Q: What is the target, and where is its site?

A: It is the carrier domain of the nonribosomal peptide synthetase easA from Emericella nidulans. The site is mostly helical, running from target S38 to L61, with loop residues R19 and D37 alongside.

Q: The target sequence is TNNEVVEKDIREICAEVLRRPVGKIKLDKSFIAQGGDSLLAIKLMARCGEAGYTITINDMLQATSIRELCQSVKLAE

The starting design, a 93-residue minibinder, is SHEEAIETARSMLRQRPDLPEDEREIAEALISLLENAFKNPITEEELQFLKEAYERFLESKENEEAHELIKEIFEIILDFLEKNIGFRFRLNQ

Here is the predicted structure of the unmutated complex.
């Protein structure tokens, strides 16, 4: 129940969406800066939702890094 | 109306239980976005974000029946949200 678990899970989902090894996903960079785009962001939101993490478009727009995005995530459970 | 738009999109999705998981997930996310927009109207910036996603979707066209369904759902949601934004603009003027 903390930020570290969320960061691990979302980092893995980012890797799946971006089709990159999870080790290449930098937490201190934004999804867009690492090859994401708005369509891939929709996919990210969908997969995170299935995992129990709610991410909004505003969350994606405001976050300057994956770490910051994880701080804005709401748990569906 | 917004209820009609949501029901149309859900009905389209119900008619395709064979839809690949990835496409179903995208459609569900789009419908959820529309549902939330009733209570928290989206901003122009958020609408532009969705329009960019739509353009990327059109560019990524891979085929086929699932692509056309998601395209239609995208268009329904964008049309409603765009009208909602325009309505707010007119009231603020």
């Amino acid at each position: 129940t903390n930020n570290e678990v969320v960061e691990k899970d979302i980092r893995e989902i980012c890797a799946e969406v971006l089709r990159r090894p999870v080790g290449k996903i930098k937490l201190d960079k934004s999804f867009i800066a690492q090859g994401g785009d708005s369509l891939l962001a929709i996919k990210l939101m969908a997969r995170c939702g299935e995992a129990g993490y709610t991410i909004t478009i505003n969350d994606m727009l405001q976050a300057t890094s994956i770490r910051e995005l994880c701080q804005s995530v709401k748990l569906a459970e | 109306s917004h209820e009609e738009a949501i029901e149309t999109a859900r009905s389209m999705l119900r008619q395709r239980p064979d839809l690949p998981e990835d496409e179903r997930e995208i459609a569900e996310a789009l419908i959820s976005l529309l549902e939330n927009a009733f209570k928290n109207p989206i901003t122009e910036e958020e609408l532009q974000f969705l329009k960019e996603a739509y353009e990327r979707f059109l560019e990524s066209k891979e085929n086929e029946e699932a692509h056309e369904l998601i395209k239609e759902i995208f268009e329904i949601i964008l049309d409603f949200l765009e009208k909602n934004i325009g309505f707010r603009f007119r009231l603020n003027q």

How do they meet?

A: Binder helices 2 and 3 lie against the site. All structures and binding outcomes here are computed rather than measured. Each variant carries substitutions in the binder and is compared with the template, the best design so far.

Q: Binder I26 rests against target K43, E46 against target I57, and E52 makes a backbone hydrogen bond with target S38. Does I26Y+E46Q+E52H favour or disfavour binding?

A: It strongly disfavours predicted binding, and no reliable bound arrangement emerges. The bulky tyrosine may crowd the interface, but the three effects cannot be separated.

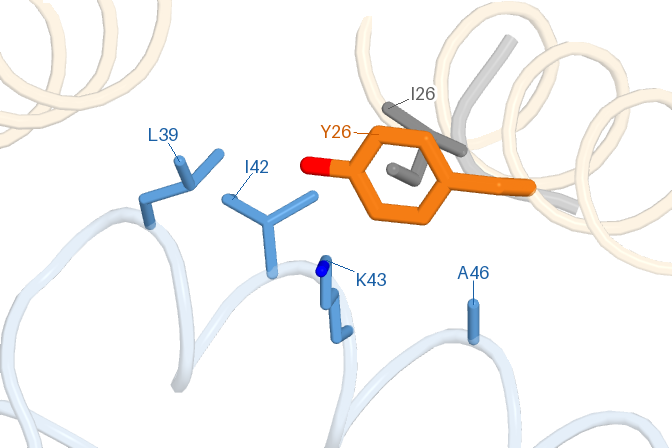
I26Y, overlaid on the earlier design's pose near target L39, I42, K43 and A46, with the old side chain gray, the new one orange and target residues blue. Throughout, dashed lines are the polar contacts of just the one model drawn; only those that persist from model to model count as bonds in the text.

Q: Binder L33 and E46 touch target I57, while F49 nestles among target S38, A41, I57 and L61. Does L33A+E46D+F49D cost any binding?

A: Yes, a great deal is predicted to be lost, and the binder's placement becomes uncertain. Shrinking the leucine and swapping an aromatic ring for a charge plausibly leaves a hydrophobic patch poorly covered.

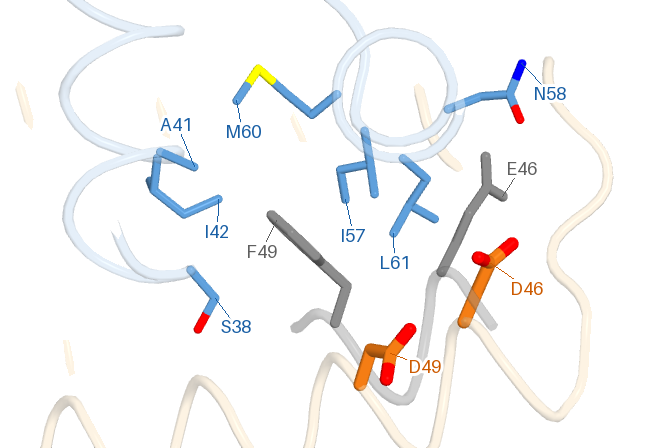
F49D and E46D, overlaid on the earlier pose near target S38, I57, N58 and L61.

Q: Binder E21, in helix 2, has no persistent contact with the target. Is binding increased, decreased or unchanged by E21R?

A: Increased, in the prediction, so this becomes the template. R21 forms a salt bridge with target E50, and binder E25 now lies against target R47. The new charge pair apparently outweighs having R21 near the similarly positive target R47.

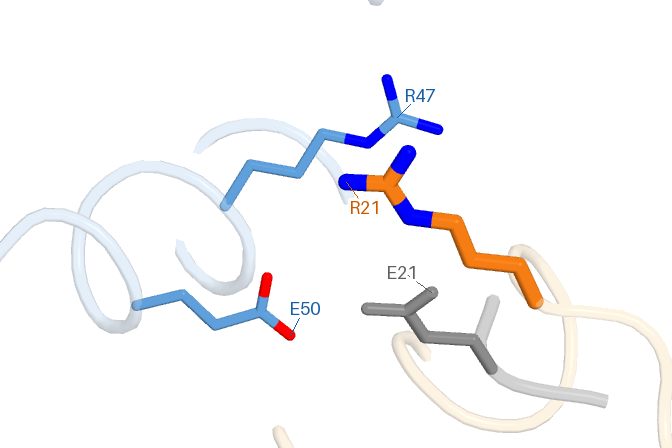
E21R with target R47 and E50.

Q: In this template, binder E52 only grazes target S38. How does E52D affect the bound state?

A: The modelled bound state is essentially unaltered, and the template stays. Aspartate grazes the same serine, suggesting that side-chain length matters little at this edge.

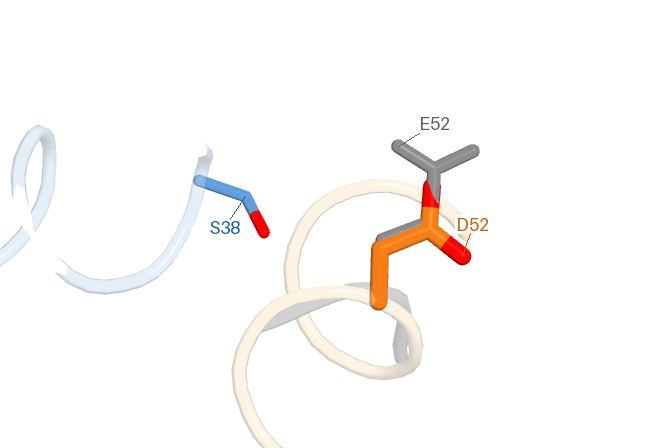
E52D with target S38.

Q: Binder E46 lies against target I57 and hydrogen-bonds to the backbone of target N58. Does E46D leave the target held more firmly?

A: No, far less firmly by prediction. D46 still touches target I57, but the hydrogen bond goes, as do the contacts of binder E45 with target L61 and binder A53 with target L39. The charge is the same, so the shorter reach probably unsettles helix 3.

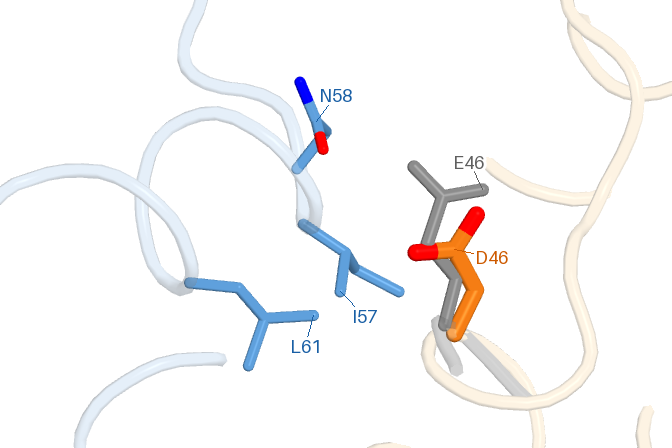
E46D with target I57, N58 and L61.

Q: Binder I26 now meets target L39 and K43, E28 sits near the similarly charged target E50, and K71 makes no lasting contact. Is the binder worse after I26T+E28T+K71R?

A: Yes, it is predicted to bind worse. T26 only brushes its two partners, and neither T28 nor R71 engages the target. Lost hydrophobic bulk at 26 may outweigh any relief from repulsion at 28, though neither is isolated.

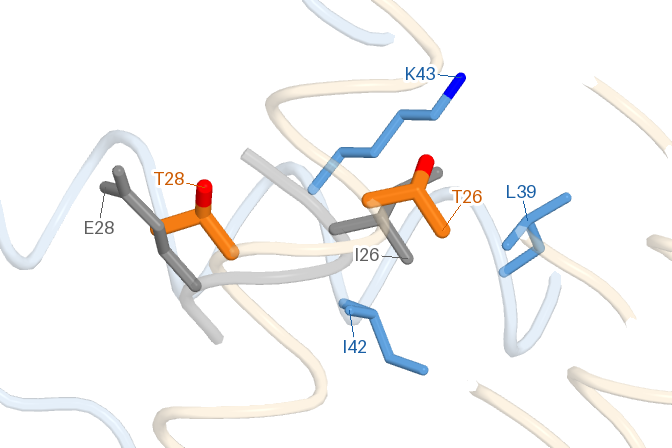
I26T and E28T with target L39, I42 and K43.

Q: Besides E46 at target I57 and N58, binder A53 touches target S38 and L39, with a backbone hydrogen bond to the serine. Binder R56 touches target L39 and forms a salt bridge with target D37. Does E46L+A53E+R56I favour binding?

A: It heavily disfavours predicted binding, leaving no dependable model of the complex. Leucine and isoleucine cannot make the old polar side-chain interactions, and glutamate may be too large at 53; any of these could contribute.

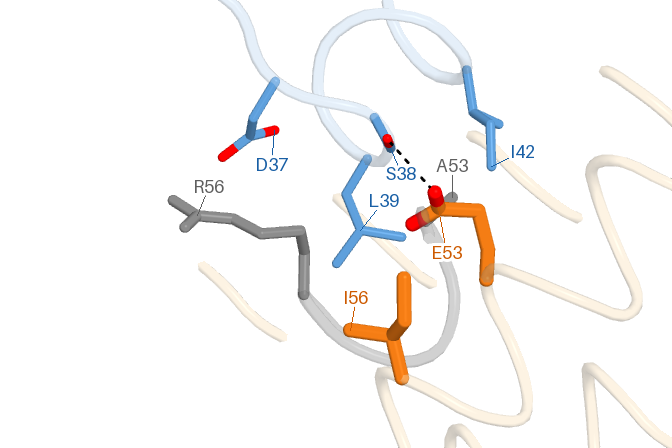
A53E and R56I with target D37, S38, L39 and I42.

Q: Binder F74, in helix 4, just brushes target L39. Does F74M cost anything?

A: Yes, the predicted loss is large. M74 makes no regular target contact, but losing so faint a touch hardly explains the result. The ring may instead support the binder's own helices.

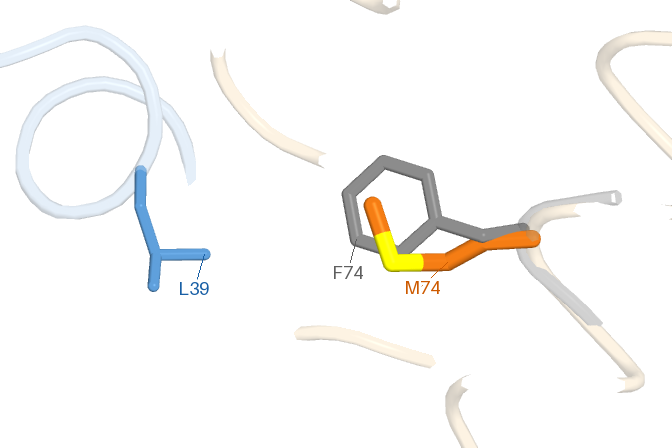
F74M with target L39.

Q: Binder E25 touches target A46, pairs with target R47 and sits near target E50. E46 meets target I57 and N58, and E52 grazes target S38. How would you classify binding after E25D+E46Q+E52D?

A: About unchanged in the prediction, so the template stays. D25 keeps the salt bridge, D52 settles against target S38, and Q46 stays on target I57 without the hydrogen bond. That bond seems dispensable here, perhaps because glutamine preserves glutamate's length, although the other substitutions could be compensating.

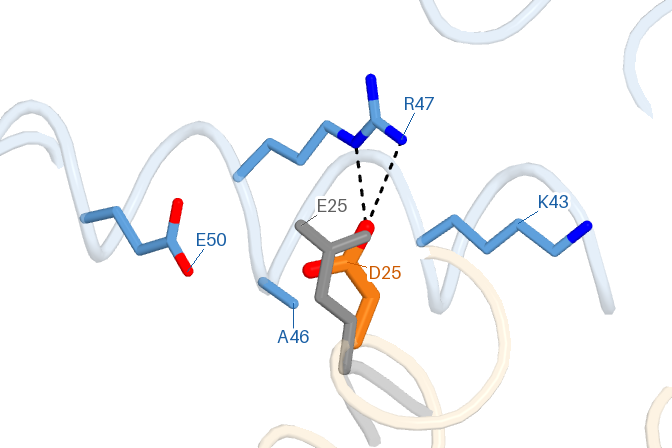
E25D with target K43, A46, R47 and E50.

Q: With binder E46 still against target I57 and bonded to target N58, what does E46K do to the bound state?

A: The modelled bound state is greatly destabilised. K46 loses the hydrogen bond and hardly reaches target I57, although binder F49 gains contact with target M45. A longer, positive side chain seems a poor fit here.

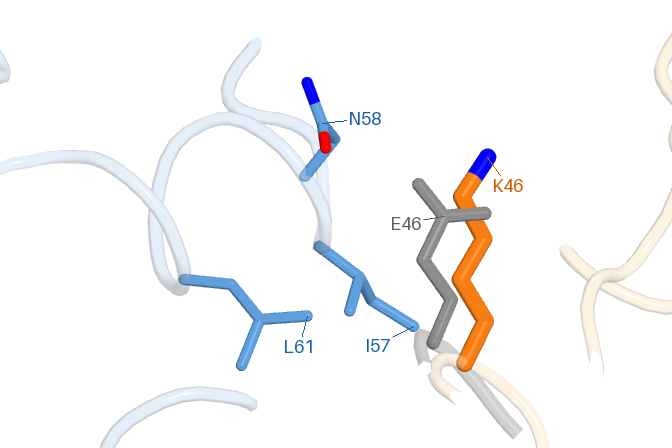
E46K with target I57, N58 and L61.

Q: Binder D22 touches target K43 and forms salt bridges with it and target R47. Is the target held more firmly after D22Y?

A: No, less firmly, the prediction says. Tyrosine still leans on target K43, and binder E52 moves closer to target S38, but the salt bridges vanish. This positive patch likely prefers an acid to an aromatic ring.

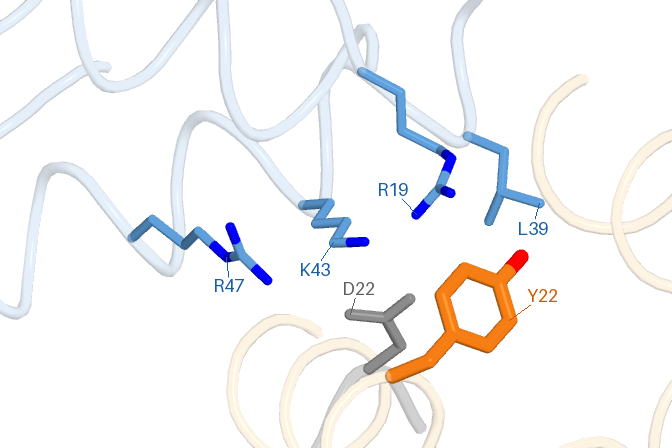
D22Y with target R19, L39, K43 and R47.

Q: Binder A29 lightly touches target I42 and A46, L33 rests on target I57, and F74 brushes target L39. Does A29L+L33Q+F74R make a worse binder?

A: Yes, it is expected to bind far worse. Binder L29 and A53 meet target I42, Q33 stays on target I57, and R74 has no stable partner. Binder E25 and I26 lose packing against target R47 and K43, respectively, and E46 loses its hydrogen bond. Replacing F74 could be enough, given F74M, but the blame may be shared.

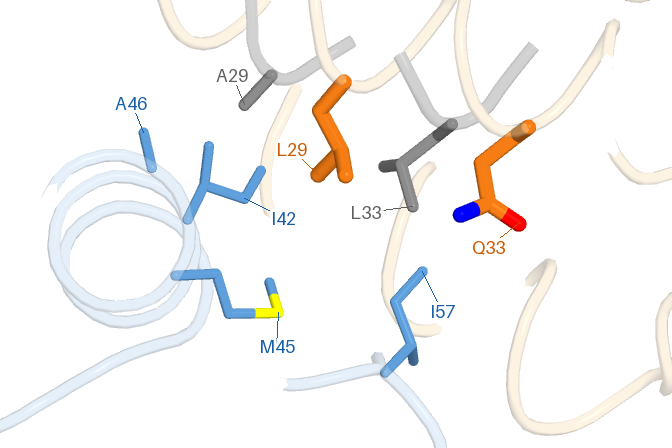
L33Q and A29L with target I42, M45, A46 and I57.

Q: Binder D22 pairs with target K43 and R47, E45 touches target L61, and A53 sits against target S38 and L39. Does D22N+E45K+A53N favour or disfavour binding?

A: It sharply disfavours predicted binding, and no convincing placement is found. Neutralising 22, reversing the charge at 45 and enlarging 53 are all possible causes.

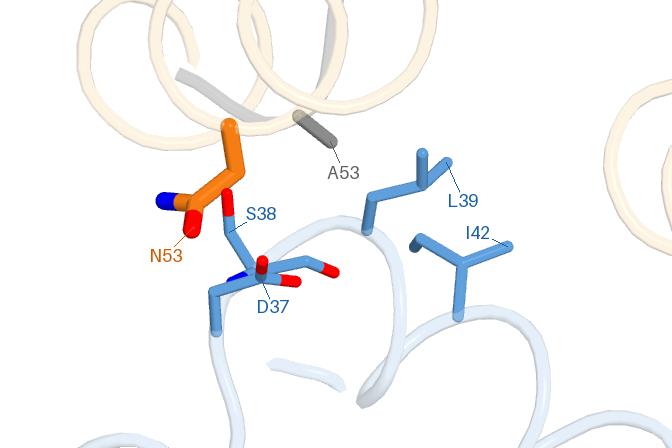
A53N, overlaid on the earlier pose near target D37, S38, L39 and I42.

Q: Does A53N alone, replacing that alanine beside target S38 and L39, cost binding?

A: Yes, the predicted loss is severe, again without a trustworthy bound arrangement. This substitution is therefore sufficient by itself. Alanine probably lets helix 3 approach closely enough for its backbone hydrogen bond, leaving no room for asparagine.

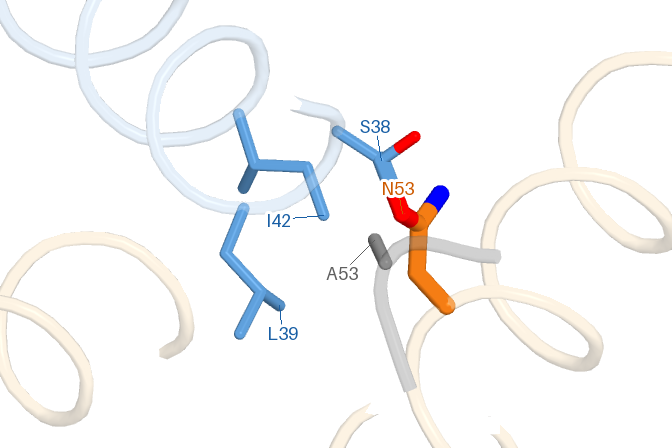
A53N with target S38, L39 and I42.

Q: Back at binder E46, with its hold on target I57 and the backbone of target N58, does E46N increase, decrease or preserve binding?

A: Predicted binding is greatly decreased. N46 touches target I57 and even hydrogen-bonds to target N58, so the contacts alone do not explain it. Like aspartate, it may be too short to preserve the original geometry.

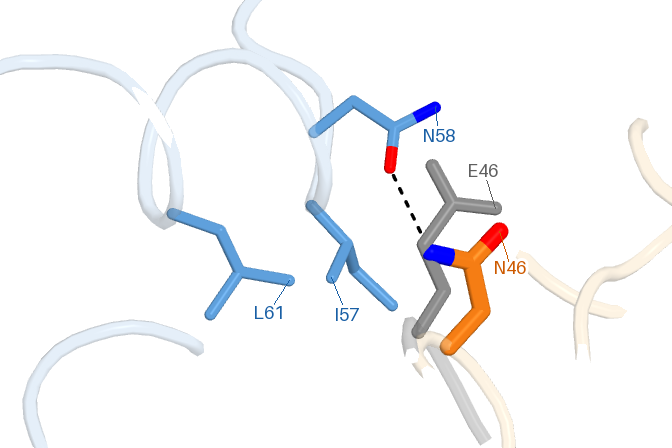
E46N with target I57, N58 and L61.

Q: How does E46P, replacing that same glutamate at target I57 and N58, affect the bound state?

A: The modelled bound state is destabilised, though less than with aspartate, lysine or asparagine. Proline lacks the hydrogen bond but rests on target I57 and L61. That nonpolar contact may partly offset the loss of glutamate.

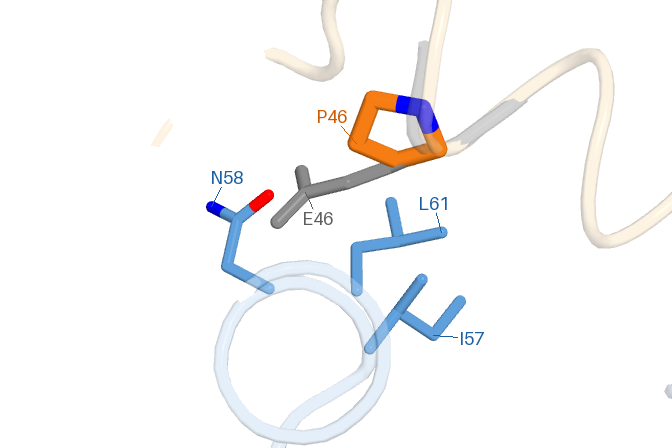
E46P with target I57, N58 and L61.

Q: Binder R21 pairs with target E50, E52 grazes target S38, and R56 touches target L39 while pairing with target D37. Does R21D+E52H+R56K hold the target more firmly?

A: No, less firmly in the model. D21 loses touch with the target, H52 still grazes the serine, and K56 keeps its packing but not the salt bridge. Binder A29 gains contact with target A46. The missing charge pairs are the likely cause, in unknown proportions.

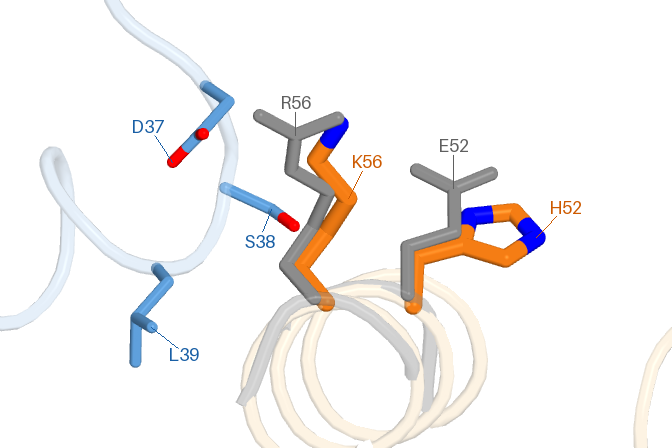
R56K and E52H with target D37, S38 and L39.

Q: Binder E3, in helix 1, has no regular target contact. E25 touches target A46 and pairs with target R47, and L33 rests on target I57. Is the binder worse after E3R+E25D+L33I?

A: No, it is predicted to bind better and becomes the template. I33 reaches target M45 as well as I57, and binder A29 settles onto target I42. D25 keeps the salt bridge, while R3 stays out of contact. Closer hydrophobic packing is a plausible reason, but no variant isolates L33I.

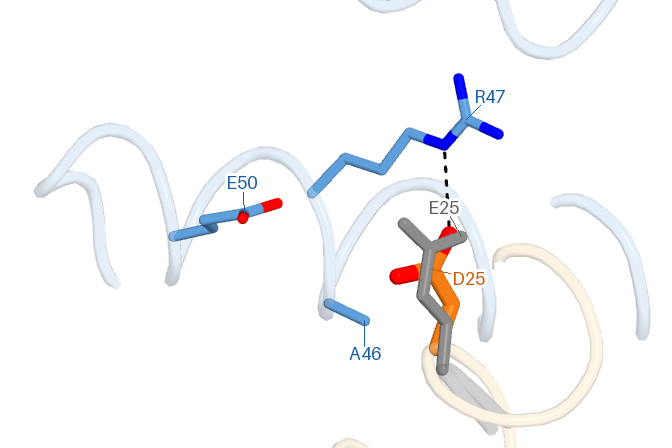
E25D with target A46, R47 and E50.

Q: Binder S60, in helix 3, has no consistent target contact. Does S60E favour or disfavour binding?

A: Neither, by prediction, so it is not kept. E60 forms a salt bridge with target K43, but that lysine already pairs with binder D22, and another partner may add little.

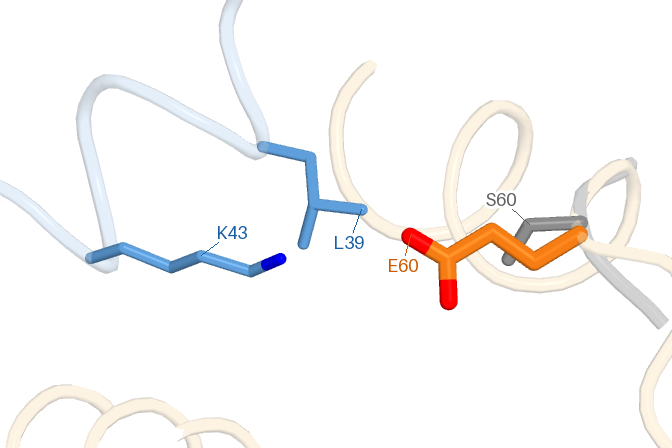
S60E with target L39 and K43.

Q: Which design is best overall?

A: The one carrying E3R+E21R+E25D+L33I. It has a confidently modelled interface and is predicted to bind better than the start.

Its sequence is SHREAIETARSMLRQRPDLPRDERDIAEALISILENAFKNPITEEELQFLKEAYERFLESKENEEAHELIKEIFEIILDFLEKNIGFRFRLNQ

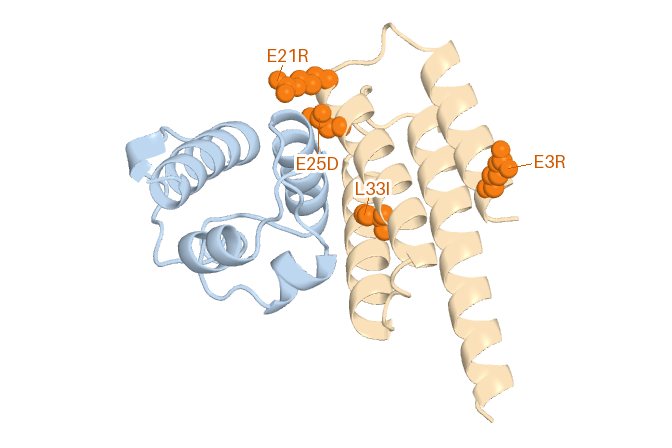
The whole final complex, with the target pale blue, the binder pale orange and side chains that differ from the start as orange spheres.

Q: What does this target want from a binder?

A: The predictions favour a hydrophobic centre with matched charges around it. Binder I26, A29, I33, F49, L50 and F57 cover the surface around target L39, I42, M45, I57 and L61, though none is tested alone. Binder position 53 favours a small alanine against target S38 and L39. Position 46 favours glutamate beside target I57 and N58, with glutamine tolerated in one combination.

Around the rim, they favour arginine at binder 21 for target E50, aspartate at 22 for target R19, K43 and R47, an acid at 25 for target R47 and, less certainly, arginine at 56 for target D37.

They argue against enlarging binder A53, putting a shorter side chain or lysine at 46, removing the charge at 22, or replacing F74 despite its faint contact. An added salt bridge is no guarantee of better predicted binding, as S60E shows.